Interviewer: What surface does this 92-residue minibinder cover on Transport and Golgi organization protein 2 from Ogataea?

Target: MCILLTSSLHPDYPFILLSNRDEYFSRKTELASFRDESQTQLRPADLAREEHGTWIGVNKAGKVAVLVNFREPYTGDPVGEISRGLIPVMFLESKQPSDIWEKVVGEQTQNFQHVGGFSLLYGELKRRRGNSEGIEPLHILSNRSSKKNTVLKGRATVGLSNSEFEKPWPKVRIGTNVLERTIKSSVAQDWSEELLVQNLFTVLSTPTPESSQWQGLTFSQAFDMFPKSVFIPPVKSDTGSDYYGTRTQTIMLLRKDGYMKFIERNLHSSPNLFEIPQISEYGFQLDGWNS

Starting binder: SKEKEEKKDALLIILYMLRLRAILLLDIFAAMNKTLTKEEKEYVRSFADNVKKEYNKALKEILENPDSEEVIEKLEKIKDIIEEAKEKFKGN

This is the structural model for those sequences.
């Protein structure tokens, strides 16, 4: 499971993005780093697949991509052999504008017929032209919906999880509400950026349902709670040797001057429940922001 | 027994969530550091030490005697320590 929450509501941060990746704690993952080829693309890598794809990334050209898998009401089994984690990488590596890339990727993948269900938030973080403040809108692409969505038109807060954008799970509404309240408080109390970042991690750690409601649940019962859960506490796997839950938390924070801050909090890299979280912080100026 | 192991696992998850709340608060307090008074900084240090101590006591009791009523009391004590700290810095 995954959730992303994104907002253009904060007057000093035209783009804020929060992401929880839910996964088995033992699944091999390379934490976020700049990739070797260009040193301009920042993303983690899923090492459990040979393609070494990802679920989240950003580059210095201002391209952003965040993928969530679809949780279907039917079997949910993916059709085909192509990793969904390649889709964000294809966008981040492309030189094409977003509208051209969408057309090209549809042709290259035969309209995603060999790819499991996904939704992708993607676009270019560009300063809006004219006297308007903020960024150009972003887009949502899905192979489980014929509708194309444009988001962050003006001051907005939106979320996306493992369902259609127009049919959000309860955790999307919970997360967007908590994020909006947090942003409003940060402005009203004039928080430092450091204090804002830590409160944004608290949004990603929203304990809904309450911790006591997870007590005594089987994996199947806990799984039914996931659509309501911004933060998924550790759930023992059916095999008993691993845990599933919120594993990696990511914040992207774009300042008005075009400086991107990317913070990754990795809660787990093994089935050890009490390991120390690893925190990585990156910063870079978006190319062409002031032109 | 299976039932005892399942109860222990559930209690460990509750303790895990309390630890996460404490970590988040400590990170917030660190971000506030330049604005804290000397007394507030001392309180934060005492909070960190107290939570660590009570966490270790609760973990030991869960592992050794998950059916004990003392487990619930220790978990509630950690919860109360966290809530008191949140209230002290509410509005910052």
């Amino acid at each position: 499971m995954c959730i992303l929450l994104t907002s253009s509501l904060h007057p000093d941060y035209p783009f804020i993005l929060l992401s929880n990746r839910d996964e088995y704690f033992s699944r091999k993952t390379e934490l976020a780093s700049f990739r070797d080829e260009s040193q301009t693309q920042l993303r983690p890598a899923d090492l459990a697949r040979e393609e070494h794809g990802t679920w989240i990334g950003v580059n210095k050209a201002g391209k952003v991509a965040v993928l969530v898998n679809f949780r279907e009401p039917y079997t949910g089994d993916p059709v085909g052999e192509i990793s969904r984690g390649l889709i964000p990488v294809m966008f981040l590596e492309s030189k094409q504008p977003s509208d051209i890339w969408e057309k090209v990727v549809g042709e290259q993948t035969q309209n995603f017929q060999h790819v499991g269900g996904f939704s992708l938030l993607y676009g270019e973080l560009k300063r809006r032209r004219g006297n308007s403040e903020g960024i150009e809108p972003l887009h949502i692409l899905s192979n489980r919906s014929s509708k194309k969505n444009t988001v962050l038109k003006g001051r907005a807060t939106v979320g996306l999880s493992n369902s259609e954008f127009e049919k959000p799970w309860p955790k999307v509404r919970i997360g967007t509400n908590v994020l909006e309240r947090t942003i409003k408080s940060s402005v009203a109390q004039d928080w430092s950026e450091e204090l804002l970042v830590q409160n944004l991690f608290t949004v990603l750690s929203t304990p809904t349902p309450e911790s006591s409601q997870w007590q005594g649940l089987t994996f199947s019962q806990a799984f039914d709670m996931f659509p309501k859960s911004v933060f998924i506490p550790p759930v023992k796997s059916d095999t008993g040797s691993d845990y599933y839950g919120t594993r990696t938390q990511t914040i992207m924070l774009l300042r008005k001057d075009g400086y991107m801050k990317f913070i990754e909090r990795n809660l787990h890299s093994s089935p050890n429940l009490f390991e120390i979280p690893q925190i990585s912080e990156y910063g870079f100026q978006l190319d062409g922001w002031n032109s | 027994s299976k039932e005892k192991e399942e109860k222990k696992d559930a209690l460990l998850i509750i303790l895990y969530m309390l630890r996460l709340r404490a970590i988040l608060l400590l990170d917030i307090f660190a971000a506030m550091n330049k604005t804290l008074t000397k007394e507030e900084k001392e309180y934060v240090r005492s909070f960190a030490d107290n939570v660590k101590k009570e966490y270790n006591k609760a973990l030991k009791e869960i592992l050794e005697n998950p059916d004990s009523e003392e487990v619930i009391e220790k978990l509630e004590k950690i919860k109360d320590i966290i809530e008191e700290a949140k209230e002290k810095f509410k509005g910052n």

Designer: Its first helix lies across a helical stretch of the target and adjoining loops rich in proline and aromatic residues. All structures and binding outcomes here are computer predictions, not measurements.

Interviewer: Take Tyr16→Leu, in that helix. The binder's tyrosine sits against target Phe231, Pro234, His268, Leu273 and Phe274, and hydrogen-bonds to His268. How does the mutant rank against the start?

Designer: Far below it in predicted binding, with no reliable placement on the target. Leucine probably cannot fill the space of a broad, flat ring.

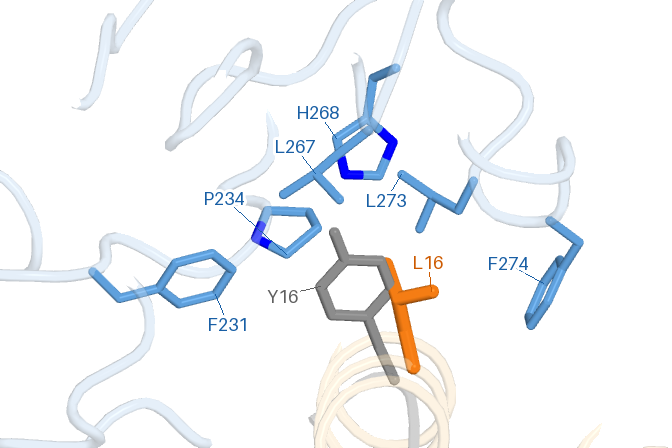
Tyr16→Leu near target Phe231, Pro234, His268 and Phe274, with the old side chain gray, the new one orange and target residues blue. Only one of the repeated predictions is pictured each time, with dashes for its possible hydrogen bonds; the discussion ignores those that don't recur across predictions.

Interviewer: Glu42→Asp changes a residue in the binder's second helix that has no lasting target contact. Keep it or drop it?

Designer: Either way; predicted binding hardly shifts, so the start remains the current lead. The shorter acid also stays clear of the target.

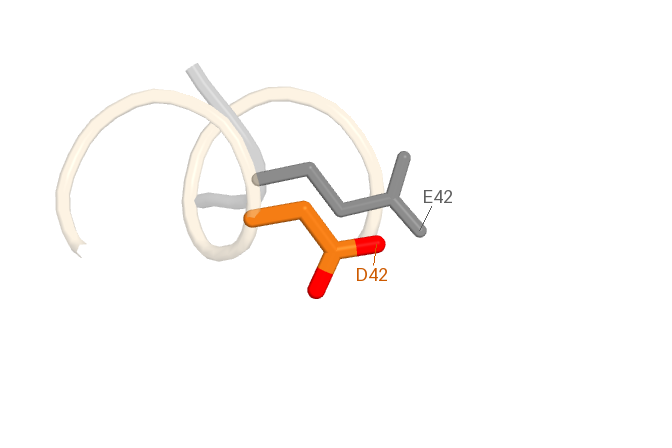
Glu42→Asp, with no target residue near enough to draw.

Interviewer: Binder Ala31, late in the first helix, rests against target Glu194 and Leu195. Would Ala31→His be worth adopting?

Designer: No, predicted binding declines sharply, and no convincing complex forms. The helices may approach too closely here to admit a ring.

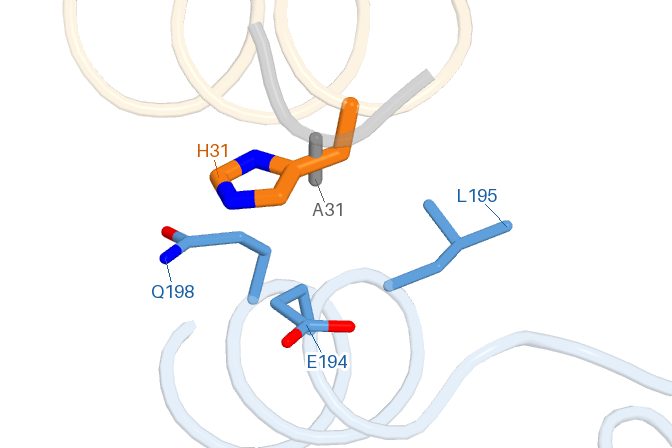
Ala31→His beside target Glu194, Leu195 and Gln198.

Interviewer: Next come Ala10→Ile, Asp27→Glu and Ala31→Ser together. Ala10 touches target Gln215, Asp27 meets Gln198 and forms a salt bridge with Arg265, and Ala31 lies on Glu194 and Leu195. How is binding affected?

Designer: Very negatively, in the prediction, and the binder's position becomes uncertain. Added bulk at 10, a longer acid or a hydroxyl beside target Leu195 could each contribute.

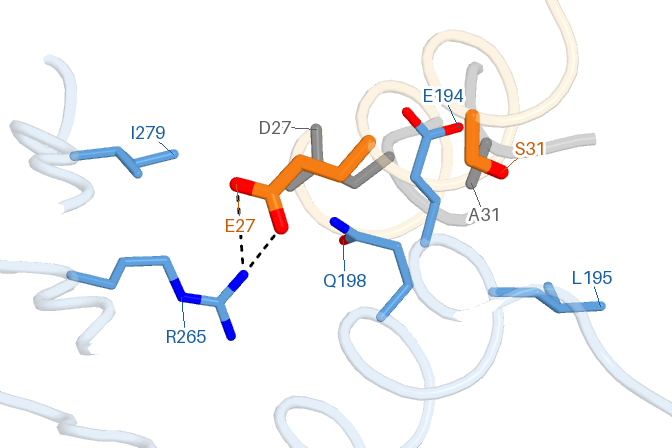
Asp27→Glu and Ala31→Ser near target Glu194, Leu195, Gln198 and Arg265.

Interviewer: Would Tyr16→Asn, Arg19→Lys and Asp27→His mature affinity? Tyr16 occupies the target's aromatic patch, Arg19 lies on Phe274 and hydrogen-bonds to its backbone, and Asp27 pairs with Arg265.

Designer: No, predicted affinity erodes badly, leaving no dependable pose. Losing the ring at 16 could suffice, given the leucine result, but the other mutations may add to it.

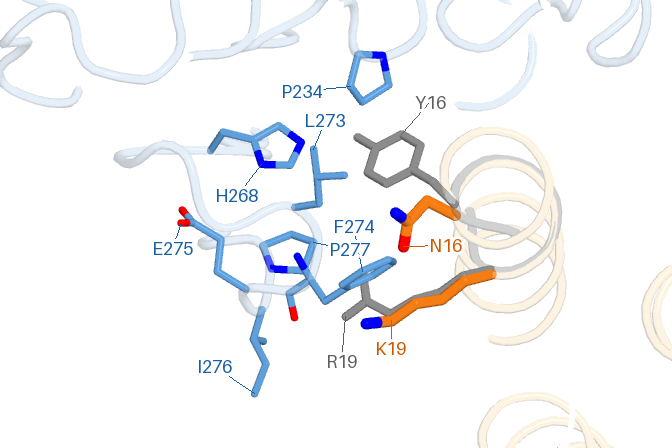
Tyr16→Asn and Arg19→Lys, laid onto the earlier design's pose, near target His268, Leu273 and Phe274.

Interviewer: How do Ala10→Leu, Leu20→Ile and Asp27→His alter the interaction? The original residues meet target Gln215, Phe231, and Gln198 and Arg265, respectively.

Designer: The predicted interaction is greatly diminished. Binder Leu10 still touches Gln215, and His27 hydrogen-bonds to Gln198 and Arg265, but the salt bridge is gone. Ile20 leaves Phe231 and only grazes target Ser205 and Leu267, while binder Ile28 loses Gln198. Poorer packing may outweigh the hydrogen bonds, though I can't single out one mutation.

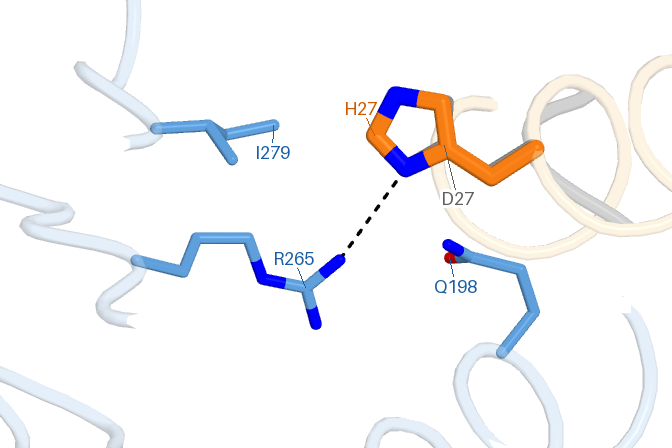
Asp27→His beside target Gln198, Arg265 and Ile279.

Interviewer: Where does a mutant with Arg19→Glu, Leu20→Ile and Ala31→Arg rank? Those positions touch target Phe274, Phe231, and Glu194 and Leu195, respectively.

Designer: Far below the current lead in predicted binding, without a trustworthy pose. Arginine might seem a partner for Glu194, but its bulk could crowd the site, as I suspect histidine does. The accompanying mutations leave the cause open.

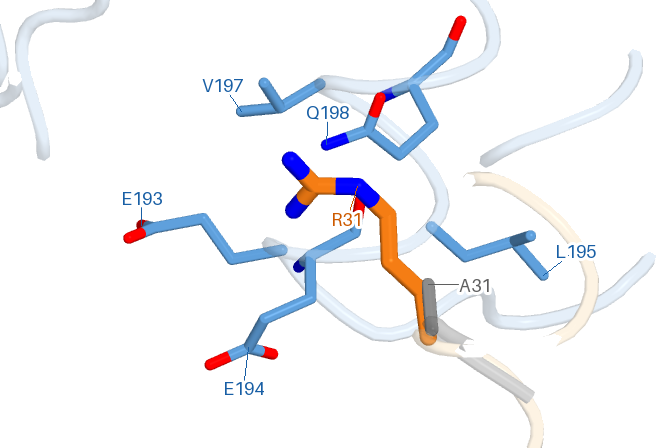
Ala31→Arg, laid onto the earlier design's pose, near target Glu194, Leu195 and Gln198.

Interviewer: Binder Leu24, midway along the first helix, nestles against target Phe201 and Thr202. Would you keep Leu24→Met?

Designer: Predicted binding is about the same, so it isn't carried forward. Methionine retains Thr202 and trades Phe201 for Ser205, while binder Ile28 loses Gln198. A flexible side chain of similar size seems to fit comparably.

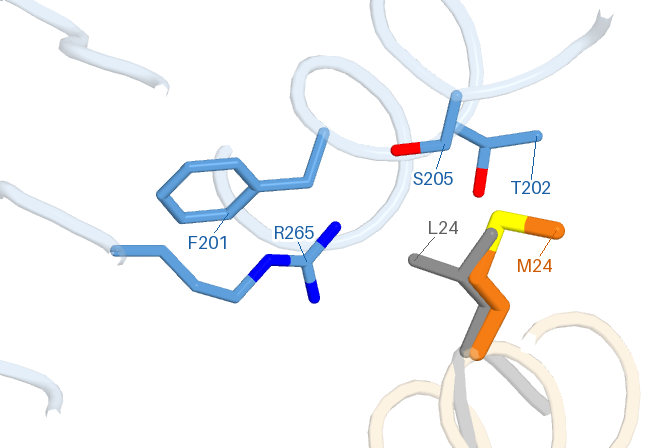
Leu24→Met among target Phe201, Thr202, Ser205 and Arg265.

Interviewer: Ala30, also in the binder's first helix, has no persistent target contact. Is Ala30→Lys worth adopting?

Designer: Yes, predicted binding improves, and this becomes the current lead. The lysine makes no stable contact either, but binder Asp9 now packs against target Lys236, Met17 against Pro207, and Leu24 against Ser205. The helix may settle differently; the contacts don't explain why.

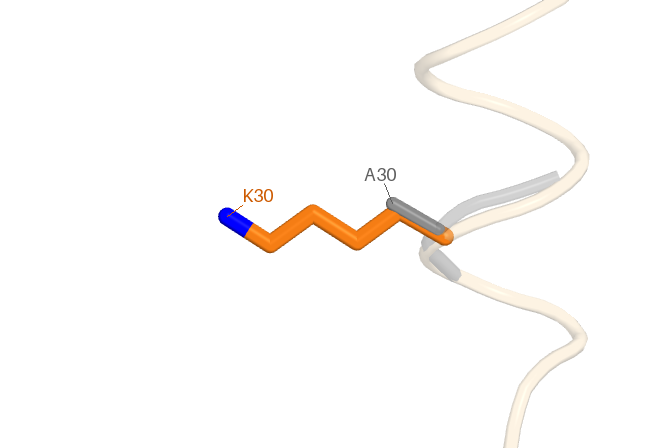
Ala30→Lys, with no target residue within drawing range.

Interviewer: On that new lead, how is binding affected by Ala10→Thr, where the alanine touches target Gln215?

Designer: It isn't, really, according to the prediction, and alanine stays. Threonine keeps the Gln215 contact, and binder Ile13 picks up target Leu273. There appears to be room for a modest branch, with little reward.

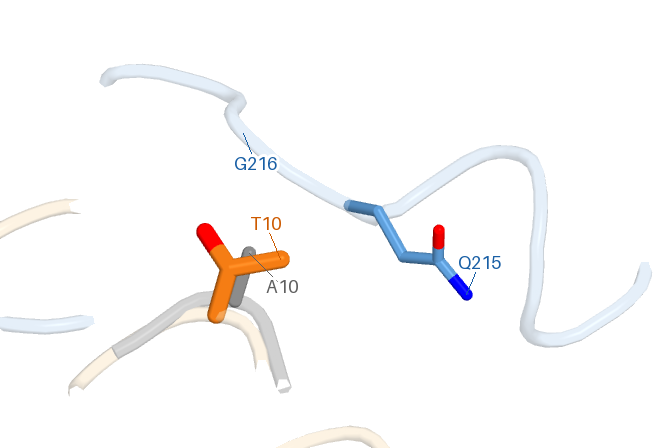
Ala10→Thr next to target Gln215 and Gly216.

Interviewer: Would Ala10→Gly, Leu24→Asn and Asp27→Gly mature affinity? In the current lead, Ala10 touches target Gln215, Leu24 contacts Phe201, Thr202 and Ser205, and Asp27 rests on Gln198.

Designer: Yes, predicted affinity rises, and all three join Lys30 in the current lead. Asn24 hydrogen-bonds to target Ser205 and Arg265, while the glycines only brush their old partners. Binder Leu12 gains target Leu273, Tyr16 packs on Phe231, and Ile13 exchanges Pro234 for Trp214. An amide plausibly suits those polar neighbors, and smaller side chains may let the helix settle, but the credit belongs to the combination.

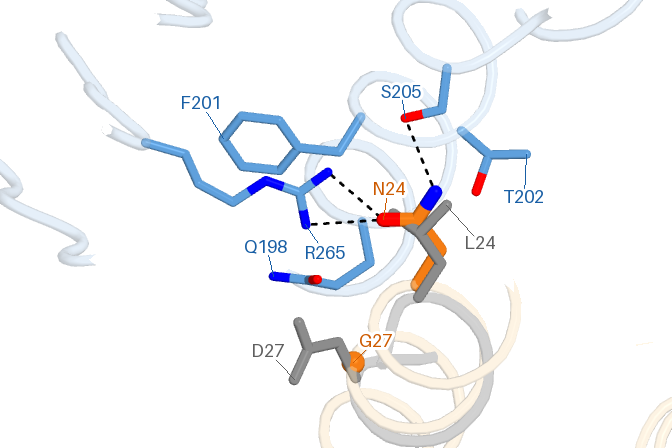
Leu24→Asn and Asp27→Gly near target Gln198, Ser205 and Arg265.

Interviewer: Glu39, in the binder's second helix, has no regular target partner. What does Glu39→Asp do to the interaction?

Designer: It leaves the predicted interaction essentially unaltered and isn't retained. Aspartate preserves the charge and finds no partner either.

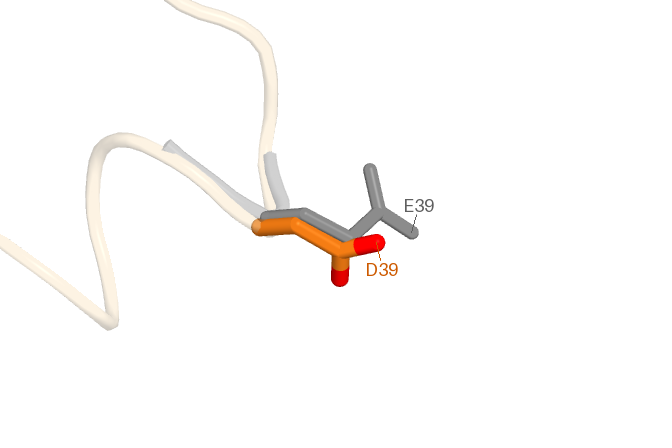
Glu39→Asp, with no target residue close enough to show.

Interviewer: Binder Asp9 packs against target Lys236 and forms a salt bridge with it. How does Asp9→Glu rank?

Designer: Level with the current lead in predicted binding, so aspartate stays. Glutamate maintains the bridge and reaches target Tyr243, adding packing and a hydrogen bond. Either acid seems to serve, and extra contacts needn't bring a gain.

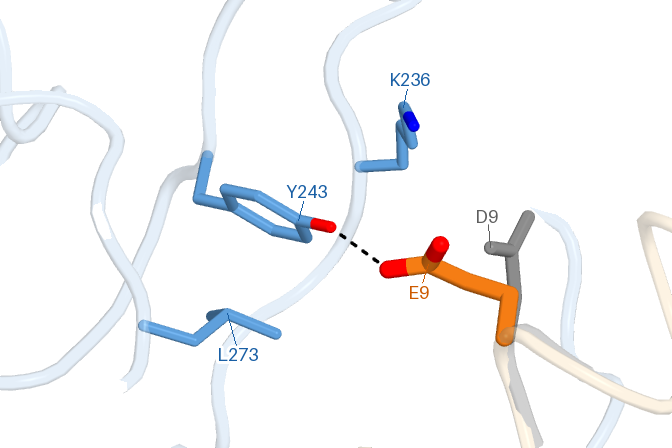
Asp9→Glu near target Lys236, Tyr243 and Leu273.

Interviewer: Consider Ile13→Val, Tyr16→Phe and Tyr55→Gly. Ile13 touches target Trp214 and Pro233, Tyr16 occupies the aromatic patch and hydrogen-bonds to His268, and Tyr55 reaches Phe274 from the second helix. Keep or drop?

Designer: Either way; predicted binding barely moves, and the current lead stands. Val13 shifts to target Pro234, Gly55 loses contact, and binder Leu15 picks up Phe274. Phe16 keeps the tyrosine's packing partners and adds Phe274, without the hydrogen bond. That suggests the ring matters more than the hydroxyl, although the mutations could offset one another.

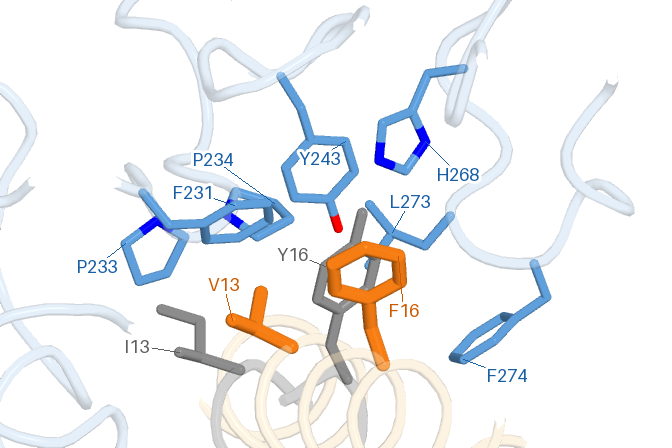
Tyr16→Phe and Ile13→Val among target Phe231, Pro233, Pro234, His268 and Phe274.

Interviewer: Would Asp9→Asn, Leu12→Tyr and Asn24→Phe be worth adopting? Asp9 pairs with target Lys236, Leu12 lies on Leu273 and Phe274, and Asn24 hydrogen-bonds to Ser205 and Arg265.

Designer: No, predicted binding falls steeply. Asn9 hydrogen-bonds to target Tyr243 but loses the salt bridge, Tyr12 retains only Phe274, and Phe24 presses against Ser205 and Arg265 without hydrogen bonds. Binder Tyr16 also loses Phe231. Lost polar pairings and extra bulk are both plausible causes.

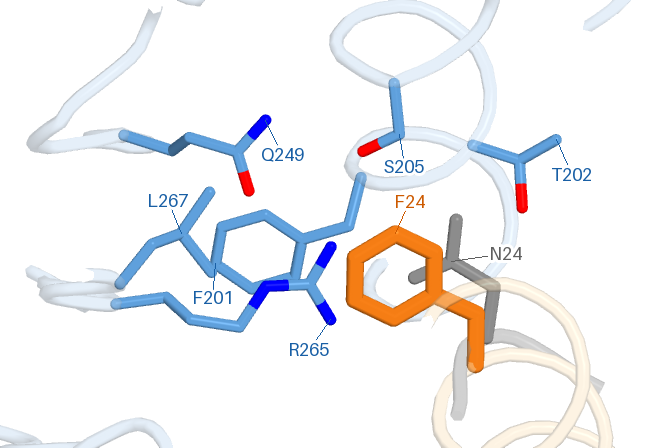
Asn24→Phe near target Phe201, Ser205, Arg265 and Leu267.

Interviewer: How is binding affected by Arg19→Tyr, Ile23→Gln and Tyr55→Phe? Arg19 lies on target Phe274 and now hydrogen-bonds to the Glu275 backbone, Ile23 touches Pro277, and Tyr55 meets Phe274.

Designer: Hardly at all, in the prediction, so none is kept. Tyr19 and Gln23 have no lasting contacts, while Phe55 stays on Phe274 and binder Leu15 joins it. The lost contacts may be dispensable, or Leu15 may compensate.

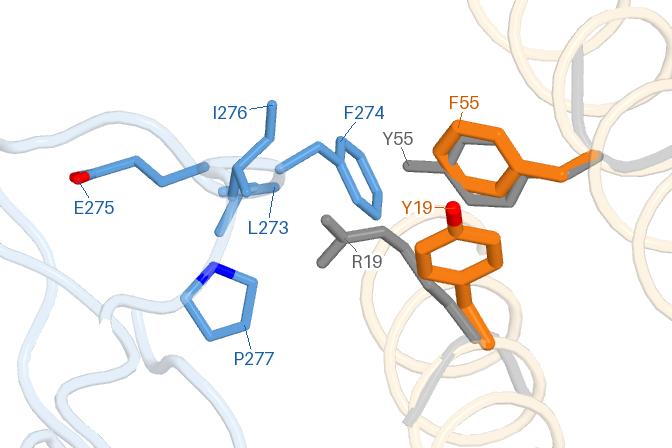
Arg19→Tyr and Tyr55→Phe near target Leu273, Phe274, Glu275 and Pro277.

Interviewer: Which design comes out best overall?

Designer: The one carrying Ala10→Gly, Leu24→Asn, Asp27→Gly and Ala30→Lys. It is predicted to bind better than the start, with a confidently modelled interface.

Final binder: SKEKEEKKDGLLIILYMLRLRAINLLGIFKAMNKTLTKEEKEYVRSFADNVKKEYNKALKEILENPDSEEVIEKLEKIKDIIEEAKEKFKGN

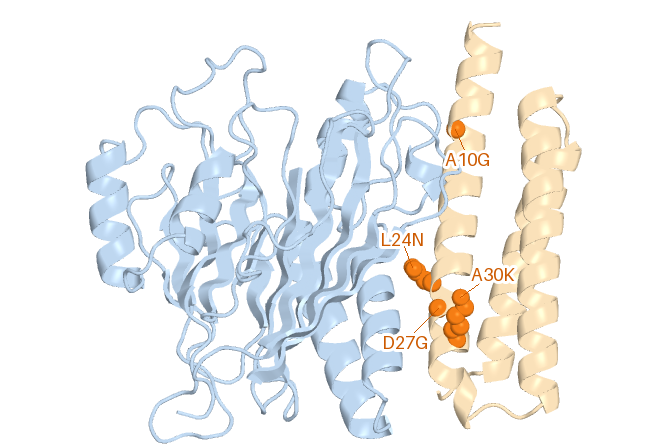
The final complex, with the target pale blue, the binder pale orange and side chains that differ from the start as orange spheres.

Interviewer: So what does this target want from a binder?

Designer: The predictions favor an aromatic ring at binder position 16, against target Phe231, Pro234 and His268. Around it, hydrophobic residues at 12, 13, 17 and 20 cover the target's loops. Farther along, they favor a small alanine at 31 against target Leu195, which binder Ile28 and Met32 also contact.

For polar contacts, they favor an acid at 9 facing target Lys236, and asparagine at 24 facing Ser205 and Arg265, at least alongside glycines at 10 and 27. Lysine at 30 helps without an evident contact. Positions 19, 23 and 55 seem more forgiving, and shortening the acids at 39 or 42 changes little.

The clearest things to avoid are losing the ring at 16 and putting bulk at 31. Large side chains at 10 or 27, isoleucine at 20 and phenylalanine at 24 also deserve caution, though they appear only in combinations predicted to bind much worse.